Nanobody mutations against cleavage and polyadenylation specificity factor subunit 5

A lysine held between binder aspartates was the most distinctive residue of this site on cleavage and polyadenylation specificity factor subunit 5. Every structure and outcome here was computed with a structure prediction model, and none was tested experimentally.

Target: MAAQQHQPIAMVHHQLSAVVSVQRTINLYNLEKYTFGKKEAQMEKDTSVAARLLRMKDMYEREGMRRTVDAVLLVHQHNHPHVLLLQIGNTFFKLPGGRLKPGENEVDGLKRKLTKKLAPNYSNYQLDWEVGELLCQWWRPNFETLQYPYIPPHITRPKECKKIFLVQLPERCVFAVPKNLKLLAVPIFDLYDNASQYGPIISSLPQTLGRFNFTYL

Starting nanobody: QVQLVESGGGLVQAGGSLRLSCAASGRTFSIKIMGWFRQAPGKEREFVAAIDRRFGYTYYADSVKGRFTISRDNAKNTVYLQMNSLKPEDTAVYYCAASSPSGVMIDDSDVYDYWGQGTQVTVSS

Modelled complex:
Amino acid sequence: MAAQQHQPIAMVHHQLSAVVSVQRTINLYNLEKYTFGKKEAQMEKDTSVAARLLRMKDMYEREGMRRTVDAVLLVHQHNHPHVLLLQIGNTFFKLPGGRLKPGENEVDGLKRKLTKKLAPNYSNYQLDWEVGELLCQWWRPNFETLQYPYIPPHITRPKECKKIFLVQLPERCVFAVPKNLKLLAVPIFDLYDNASQYGPIISSLPQTLGRFNFTYL
Amino acid sequence: QVQLVESGGGLVQAGGSLRLSCAASGRTFSIKIMGWFRQAPGKEREFVAAIDRRFGYTYYADSVKGRFTISRDNAKNTVYLQMNSLKPEDTAVYYCAASSPSGVMIDDSDVYDYWGQGTQVTVSS
Repeated sequence: MAAQQHQPIAMVHHQLSAVVSVQRTINLYNLEKYTFGKKEAQMEKDTSVAARLLRMKDMYEREGMRRTVDAVLLVHQHNHPHVLLLQIGNTFFKLPGGRLKPGENEVDGLKRKLTKKLAPNYSNYQLDWEVGELLCQWWRPNFETLQYPYIPPHITRPKECKKIFLVQLPERCVFAVPKNLKLLAVPIFDLYDNASQYGPIISSLPQTLGRFNFTYL
Repeated sequence: QVQLVESGGGLVQAGGSLRLSCAASGRTFSIKIMGWFRQAPGKEREFVAAIDRRFGYTYYADSVKGRFTISRDNAKNTVYLQMNSLKPEDTAVYYCAASSPSGVMIDDSDVYDYWGQGTQVTVSS
């Protein structure tokens, strides 16, 4: 019994040991430990996907490839991991983050965008964002909606690169949510196989996050 | 869309009990949170209680903890608010509310997409 299971378990243990050697333990704190307030609306520059793509094309002519950085912020409710998402209107979801300035460092830029989007306006309240691992990269090969989690071999001039980082939250902090947006805590299992609701990038997060071991605090 | 219908309000003596019901109809499968707000005359609408539809976890305003219990019957798409040890300050119109997304600010009325018409609860001294 044990010896026979050890042979299949030993092969699985070898592969699990390789997977475990890259796994990280992430502390997740209960959502109730965080405070959420409101702040002035932050309107989107573009009213449609088509308008965004046209503006992206104009900016590409001047600045080249758009670099975007987004954060995965994790909390838990009842020992279930949740991702914090922003909702625009009633149907459009996004990760907190935004576009980097030309030449801007990715981590510095992500901290700047997170502060702009979610930090209270108090001058003496500073959220020191702990930017962790790069989780994934997505590329926009053309001025179109389609994005890929890799650069297709025939694409030499991608139009946008989006990098998504794990950003670890402290045990407690205060968020301020622009009043035209909703901040959501979505269980990661609700994202799985749900690109129709969340799009391909957000719905891919459960697979990407599967390499982490979570401690629920 | 989703429609919410409250019932169970009425007049009751202080110290008494009432059970409110809120039945949801329509495309209810998308509803993640259901809850109750109340509004006394001349006051702002205030959060009372909410329940996570999937996990059944409950949330209460401090003013009602220990006295009110929210529960659900997913088969009937109905939530209940059992109100015990009622006080005159509990007098208000009670509104049922529901939200499709799992908003983090469950005590903020702006998070809720659907609202009932309200049911009057009056607690006599």

Numbering is sequential along each chain, with no antibody scheme. That lysine, target K38, formed salt bridges with D108 and D110 in the binder's CDR3. The same loop ran along the target strand from K182 to A185, while CDR2 lay around target H78, H80 and F189. All mutations were in the binder, and each trial was compared with the parent, meaning the best design up to that point.

Trial 1. F55Y added a hydroxyl to a CDR2 ring that rested against target H80, P187 and F189. It was predicted to diminish binding and was dropped. The variant had no reliable pose, so I can only suggest that a polar tip was unwelcome on this largely nonpolar patch.

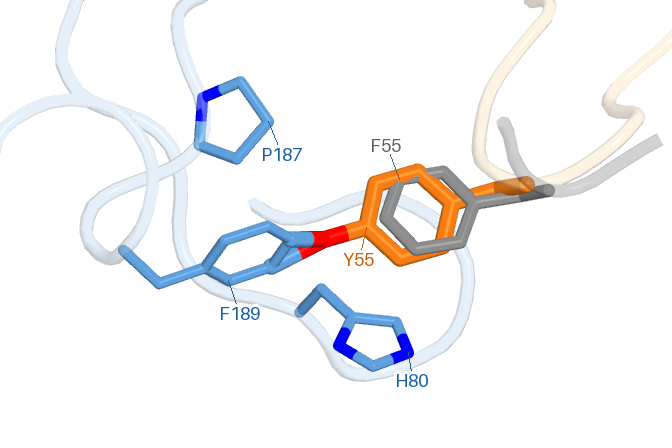
F55Y near target H80, P187 and F189, with the old side chain gray, the new one orange and target residues blue. The close-ups each come from a single predicted structure, whose polar contacts are dashed; the description keeps to bonds found in a majority of the models.

Trial 2. S102D changed a CDR3 serine whose backbone hydrogen-bonded to that of target A185. The model predicted diminished binding, and serine stayed. No dependable pose emerged, but a carboxylate would plausibly be costly to bury beside the hydrophobic residues of this strand.

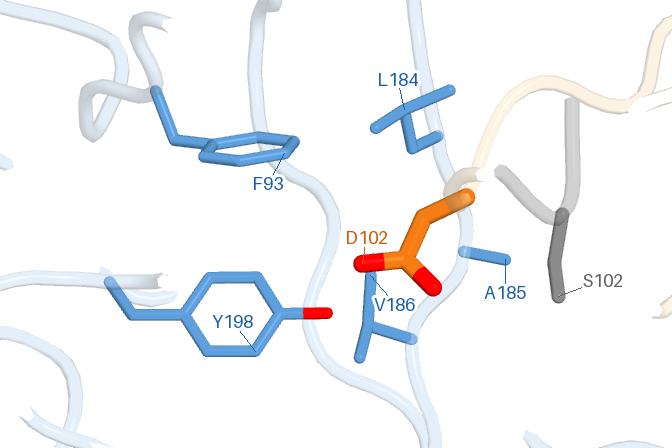
S102D laid onto the parent's pose, with target F93, L184, A185, V186 and Y198.

Trial 3. P101G removed a CDR3 proline that leaned on target L184. Binding was predicted to diminish, so the parent was retained. The variant could not be placed with confidence. Glycine offers no side chain to the leucine and may also have loosened the loop.

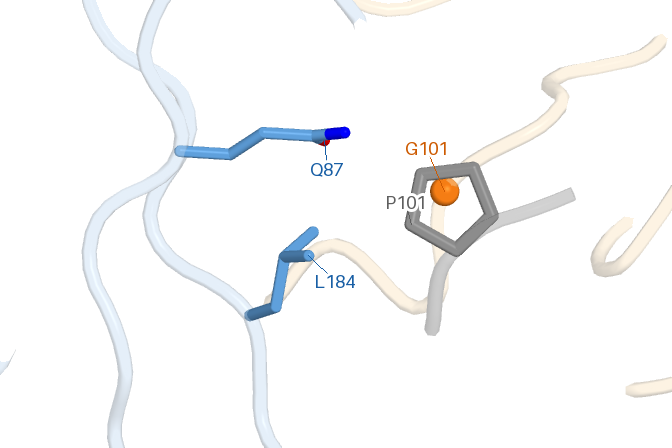
P101G with target Q87 and L184.

Trial 4. K32N replaced a CDR1 lysine that only grazed target D190. This was predicted to diminish binding and was not kept. The pose became uncertain, and so faint a contact hardly explains the result, although a positive charge near D190 may have helped at a distance.

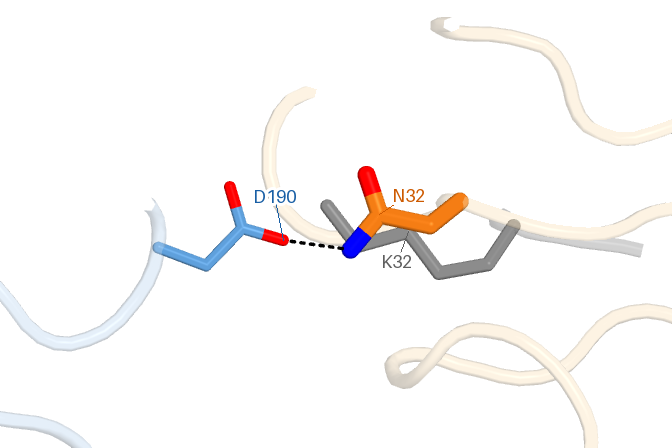
K32N with target D190.

Trial 5. S102Y put an aromatic ring on the residue that paired its backbone with target A185. It was predicted to boost binding and became the parent. The backbone bond survived, and the tyrosine also lay against target V186, P187 and D190. It probably covered surface that serine was too small to reach.

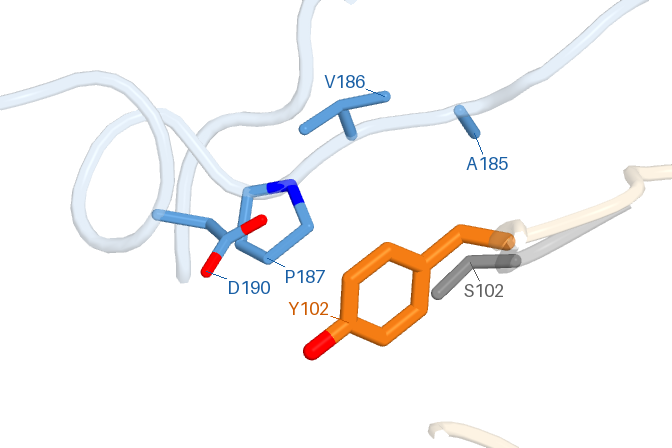
S102Y with target A185, V186, P187 and D190.

Trial 6. Y57L exchanged a CDR2 ring that touched target H78 for a branched aliphatic side chain. The prediction was diminished binding, and tyrosine remained. Leucine contacted target H80 and F189 instead of H78, which suggests that this histidine-rich area suited a flat ring better.

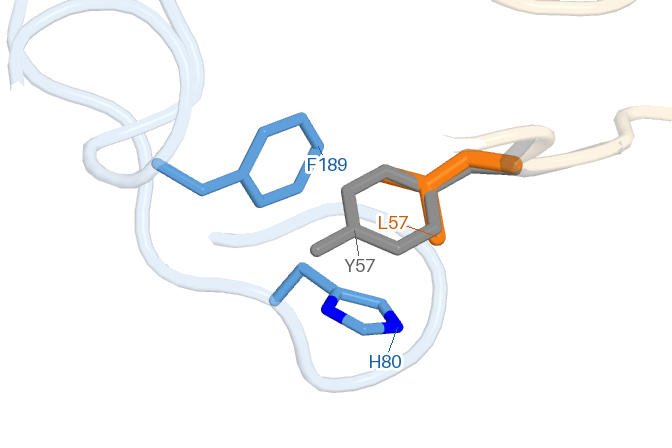
Y57L with target H80 and F189, the parent laid onto the new pose.

Trial 7. Y57W enlarged that same ring beside target H78. The larger ring was predicted to boost binding and was carried forward. Tryptophan kept H78 and extended to target H80, H82 and P187, likely because its broad face could span the histidine cluster. Elsewhere, binder K32 gained a hydrogen bond to target Q197 and binder Y59 one to H78, while binder R54 lost its packing against F189.

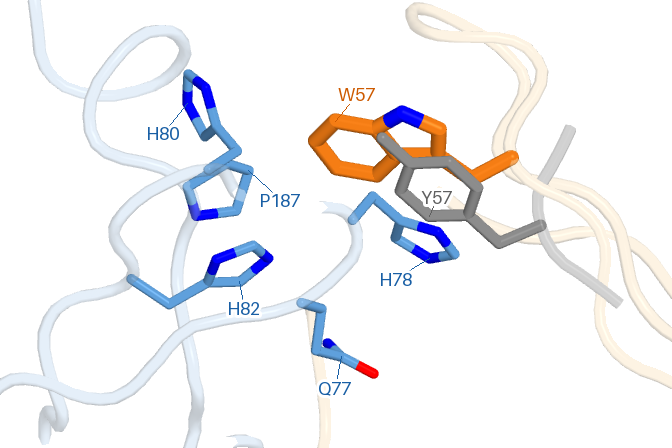
Y57W with target Q77, H78, H80, H82 and P187.

Trial 8. F55V and V104D came together. Binder F55 had rested on target P187 and F189. Binder V104 had nestled among target L31, F36, L183, L184 and A185, with a backbone hydrogen bond to L183. The pair was predicted to diminish binding greatly and was discarded. No trustworthy pose remained. A charge in the hydrophobic pocket is my main suspect, but shrinking residue 55 may have contributed too.

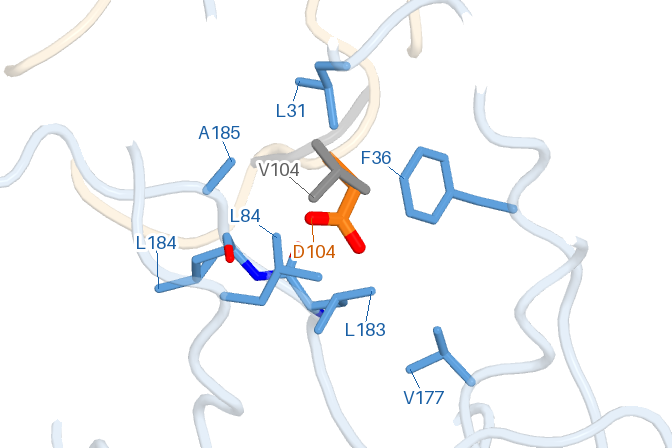
V104D laid onto the parent's pose, with target L31, F36, L84, V177, L183, L184 and A185.

Trial 9. K32Q and D110E altered a binder lysine that now had a salt bridge to target D190 and a hydrogen bond to Q197, and a binder aspartate paired with target K38. Predicted binding diminished sharply, so neither was adopted. Q32 made no lasting contact, whereas E110 still reached K38. That points toward the lost lysine, though the longer acid could also have fitted less well.

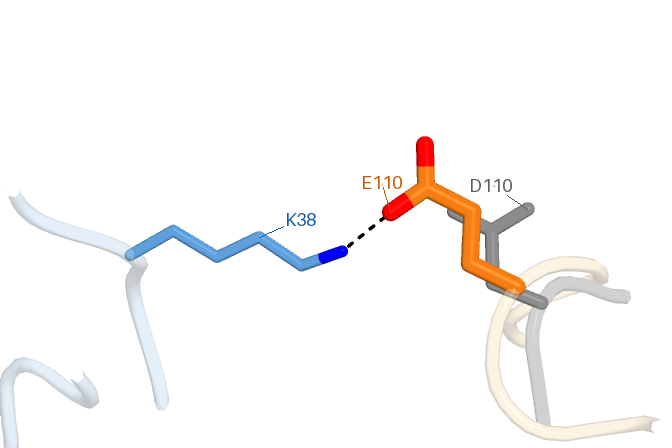
D110E with target K38.

Trial 10. Y102S restored serine where the tyrosine covered target V186, P187 and D190 and bonded through its backbone to A185. The reversion was predicted to diminish binding greatly, and tyrosine stayed. Serine held only the backbone bond. Binder K32 lost D190 and Q197, and binder F55 lost P187, with new contacts to target F189 and Q77 evidently not compensating. The ring may therefore have steadied neighbouring loops as well.

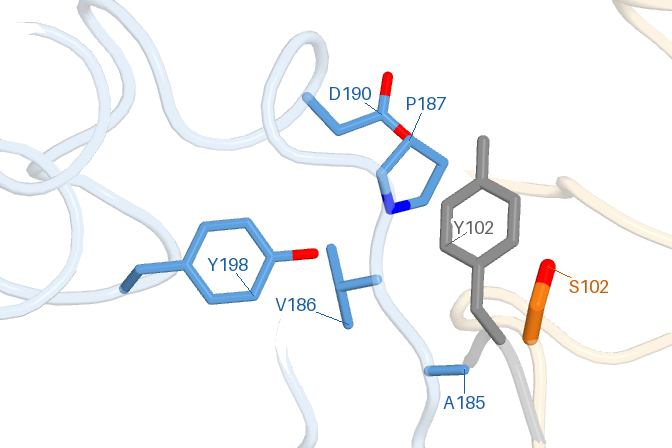
Y102S with target A185, V186, P187, D190 and Y198.

Trial 11. F55L swapped the ring lying against target P187 and F189 for leucine. Predicted binding was essentially unchanged, and the parent kept phenylalanine. Leucine touched only F189, which binder R54 also regained. Given the earlier tyrosine result, being nonpolar seemed to matter more here than being aromatic.

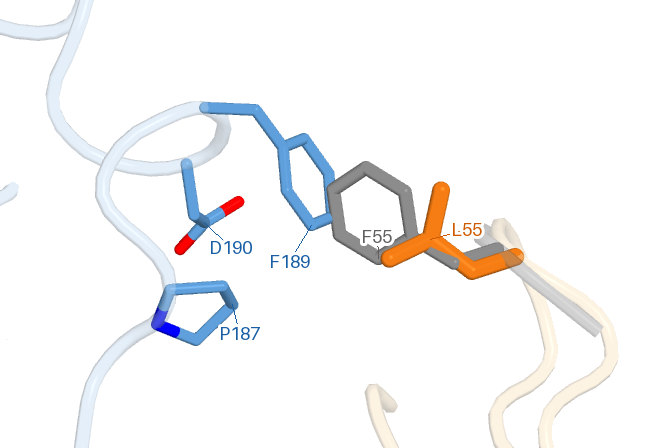
F55L with target P187, F189 and D190.

Trial 12. R54H replaced the CDR2 arginine that formed a salt bridge with target D190. The model predicted diminished binding, leaving arginine in place. Histidine, shorter and mostly neutral, found no stable partner, so the missing ion pair is the likely cause. Binder K32 also lost Q197, W57 lost P187, and Y59 moved its hydrogen bond from target H78 to Q77.

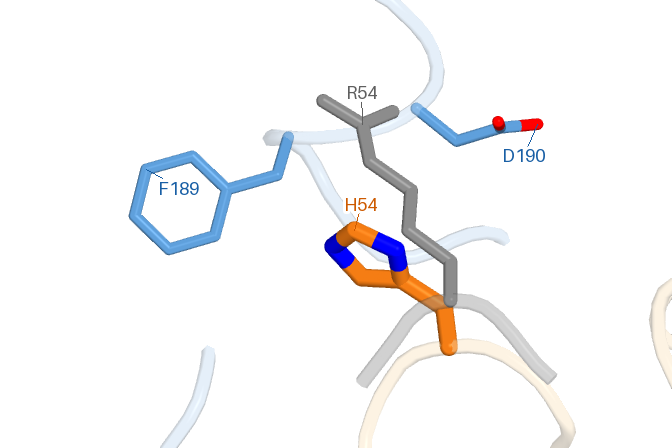
R54H with target F189 and D190.

Trial 13. G103I and V111E changed a CDR3 glycine that brushed target L183 and L184 and a valine with no persistent target contact. Together they were predicted to boost binding greatly, and both entered the parent. I103 only skimmed target K182, L183 and L184, while E111 formed a salt bridge with K38 and a hydrogen bond involving backbone with K182. The added acid is an appealing explanation, but isoleucine could have stiffened the loop, and neither was tried alone. Binder R54, F55 and W57 picked up target F189, H80 and Q77 respectively, while K32 lost D190 and Q197, and W57 lost P187.

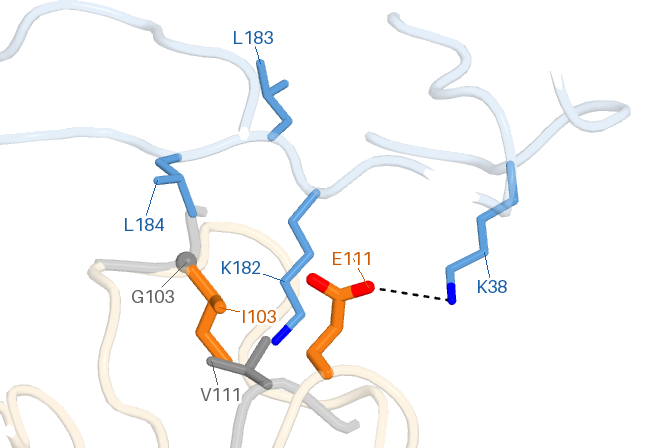
G103I and V111E with target K38, K182, L183 and L184.

Trial 14. Y102T put a small branched residue in place of the ring over target V186, P187 and D190. Binding was predicted to diminish steeply, and the mutation was rejected. Threonine kept the backbone pairing with target A185 and added a hydrogen bond to that residue's backbone, but the ring's packing was gone. Surface coverage apparently counted for more than the extra bond.

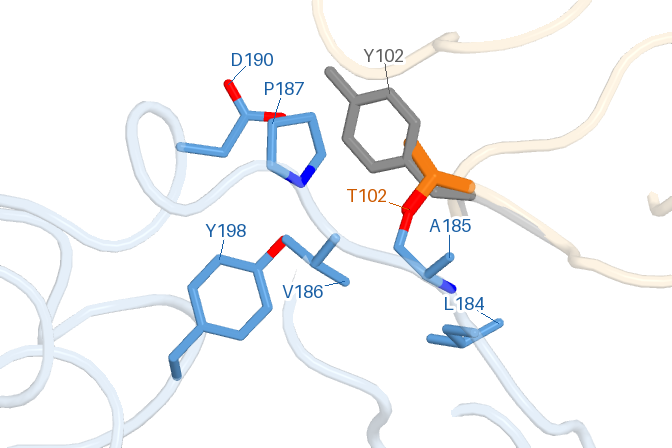
Y102T with target L184, A185, V186, P187, D190 and Y198.

Trial 15. D52Y and P101A changed a CDR2 aspartate that had no regular target partner and the proline that by then touched target Q87 and L184. The combination was predicted to boost binding and was kept. Y52 hydrogen-bonded to target Q77, A101 retained only L184, and binder F55 lost H80. Tyrosine's reach may have helped, and alanine, unlike glycine, still offered L184 a methyl group, but their contributions could not be separated.

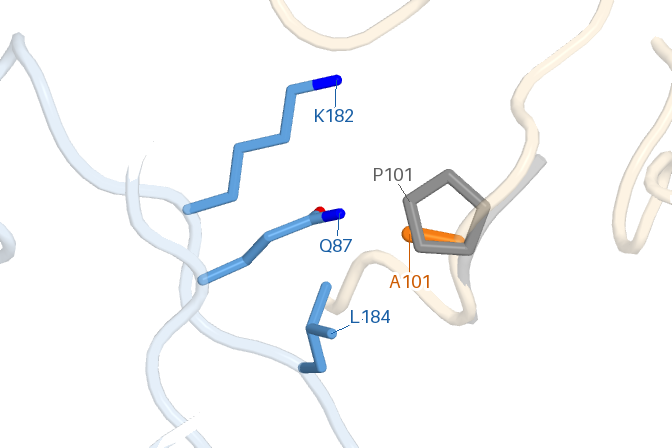
P101A with target Q87, K182 and L184.

The best design overall came from trial 15 and carried D52Y, Y57W, P101A, S102Y, G103I and V111E. It had a confidently modelled interface and was predicted to bind far better than the start.

Final nanobody: QVQLVESGGGLVQAGGSLRLSCAASGRTFSIKIMGWFRQAPGKEREFVAAIYRRFGWTYYADSVKGRFTISRDNAKNTVYLQMNSLKPEDTAVYYCAASSAYIVMIDDSDEYDYWGQGTQVTVSS

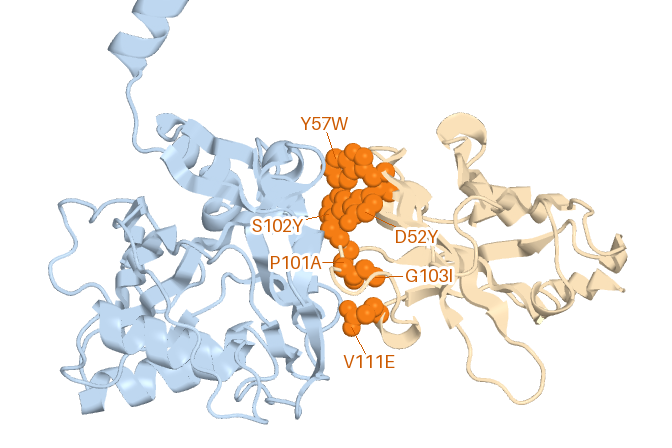
The final complex, with the target pale blue, the binder pale orange and side chains that differ from the start as orange spheres.

For this target, the predictions favor a CDR3 that pairs its backbone with target L183 and A185 and presents hydrophobic side chains along that strand. The clearest preference was tyrosine at binder 102, covering target V186, P187 and D190. Binder V104 and M105 supplied nonpolar packing around target F36, and alanine or proline at 101 met L184. Acids at binder 108, 110 and 111 surrounded target K38, and D113 paired with K182, although none was tested in isolation.

In CDR2, the predictions favor tryptophan at 57 across the target histidines, phenylalanine or leucine at 55 against F189, and arginine at 54 for D190. Tyrosines at 52 and 59 offered hydrogen bonds to target Q77. They argue against small polar or acidic residues at binder 102, glycine at 101, tyrosine at 55, leucine at 57, histidine at 54 and asparagine at 32. Charge at 104 and glutamine at 32 also look risky, though each was seen only alongside another mutation.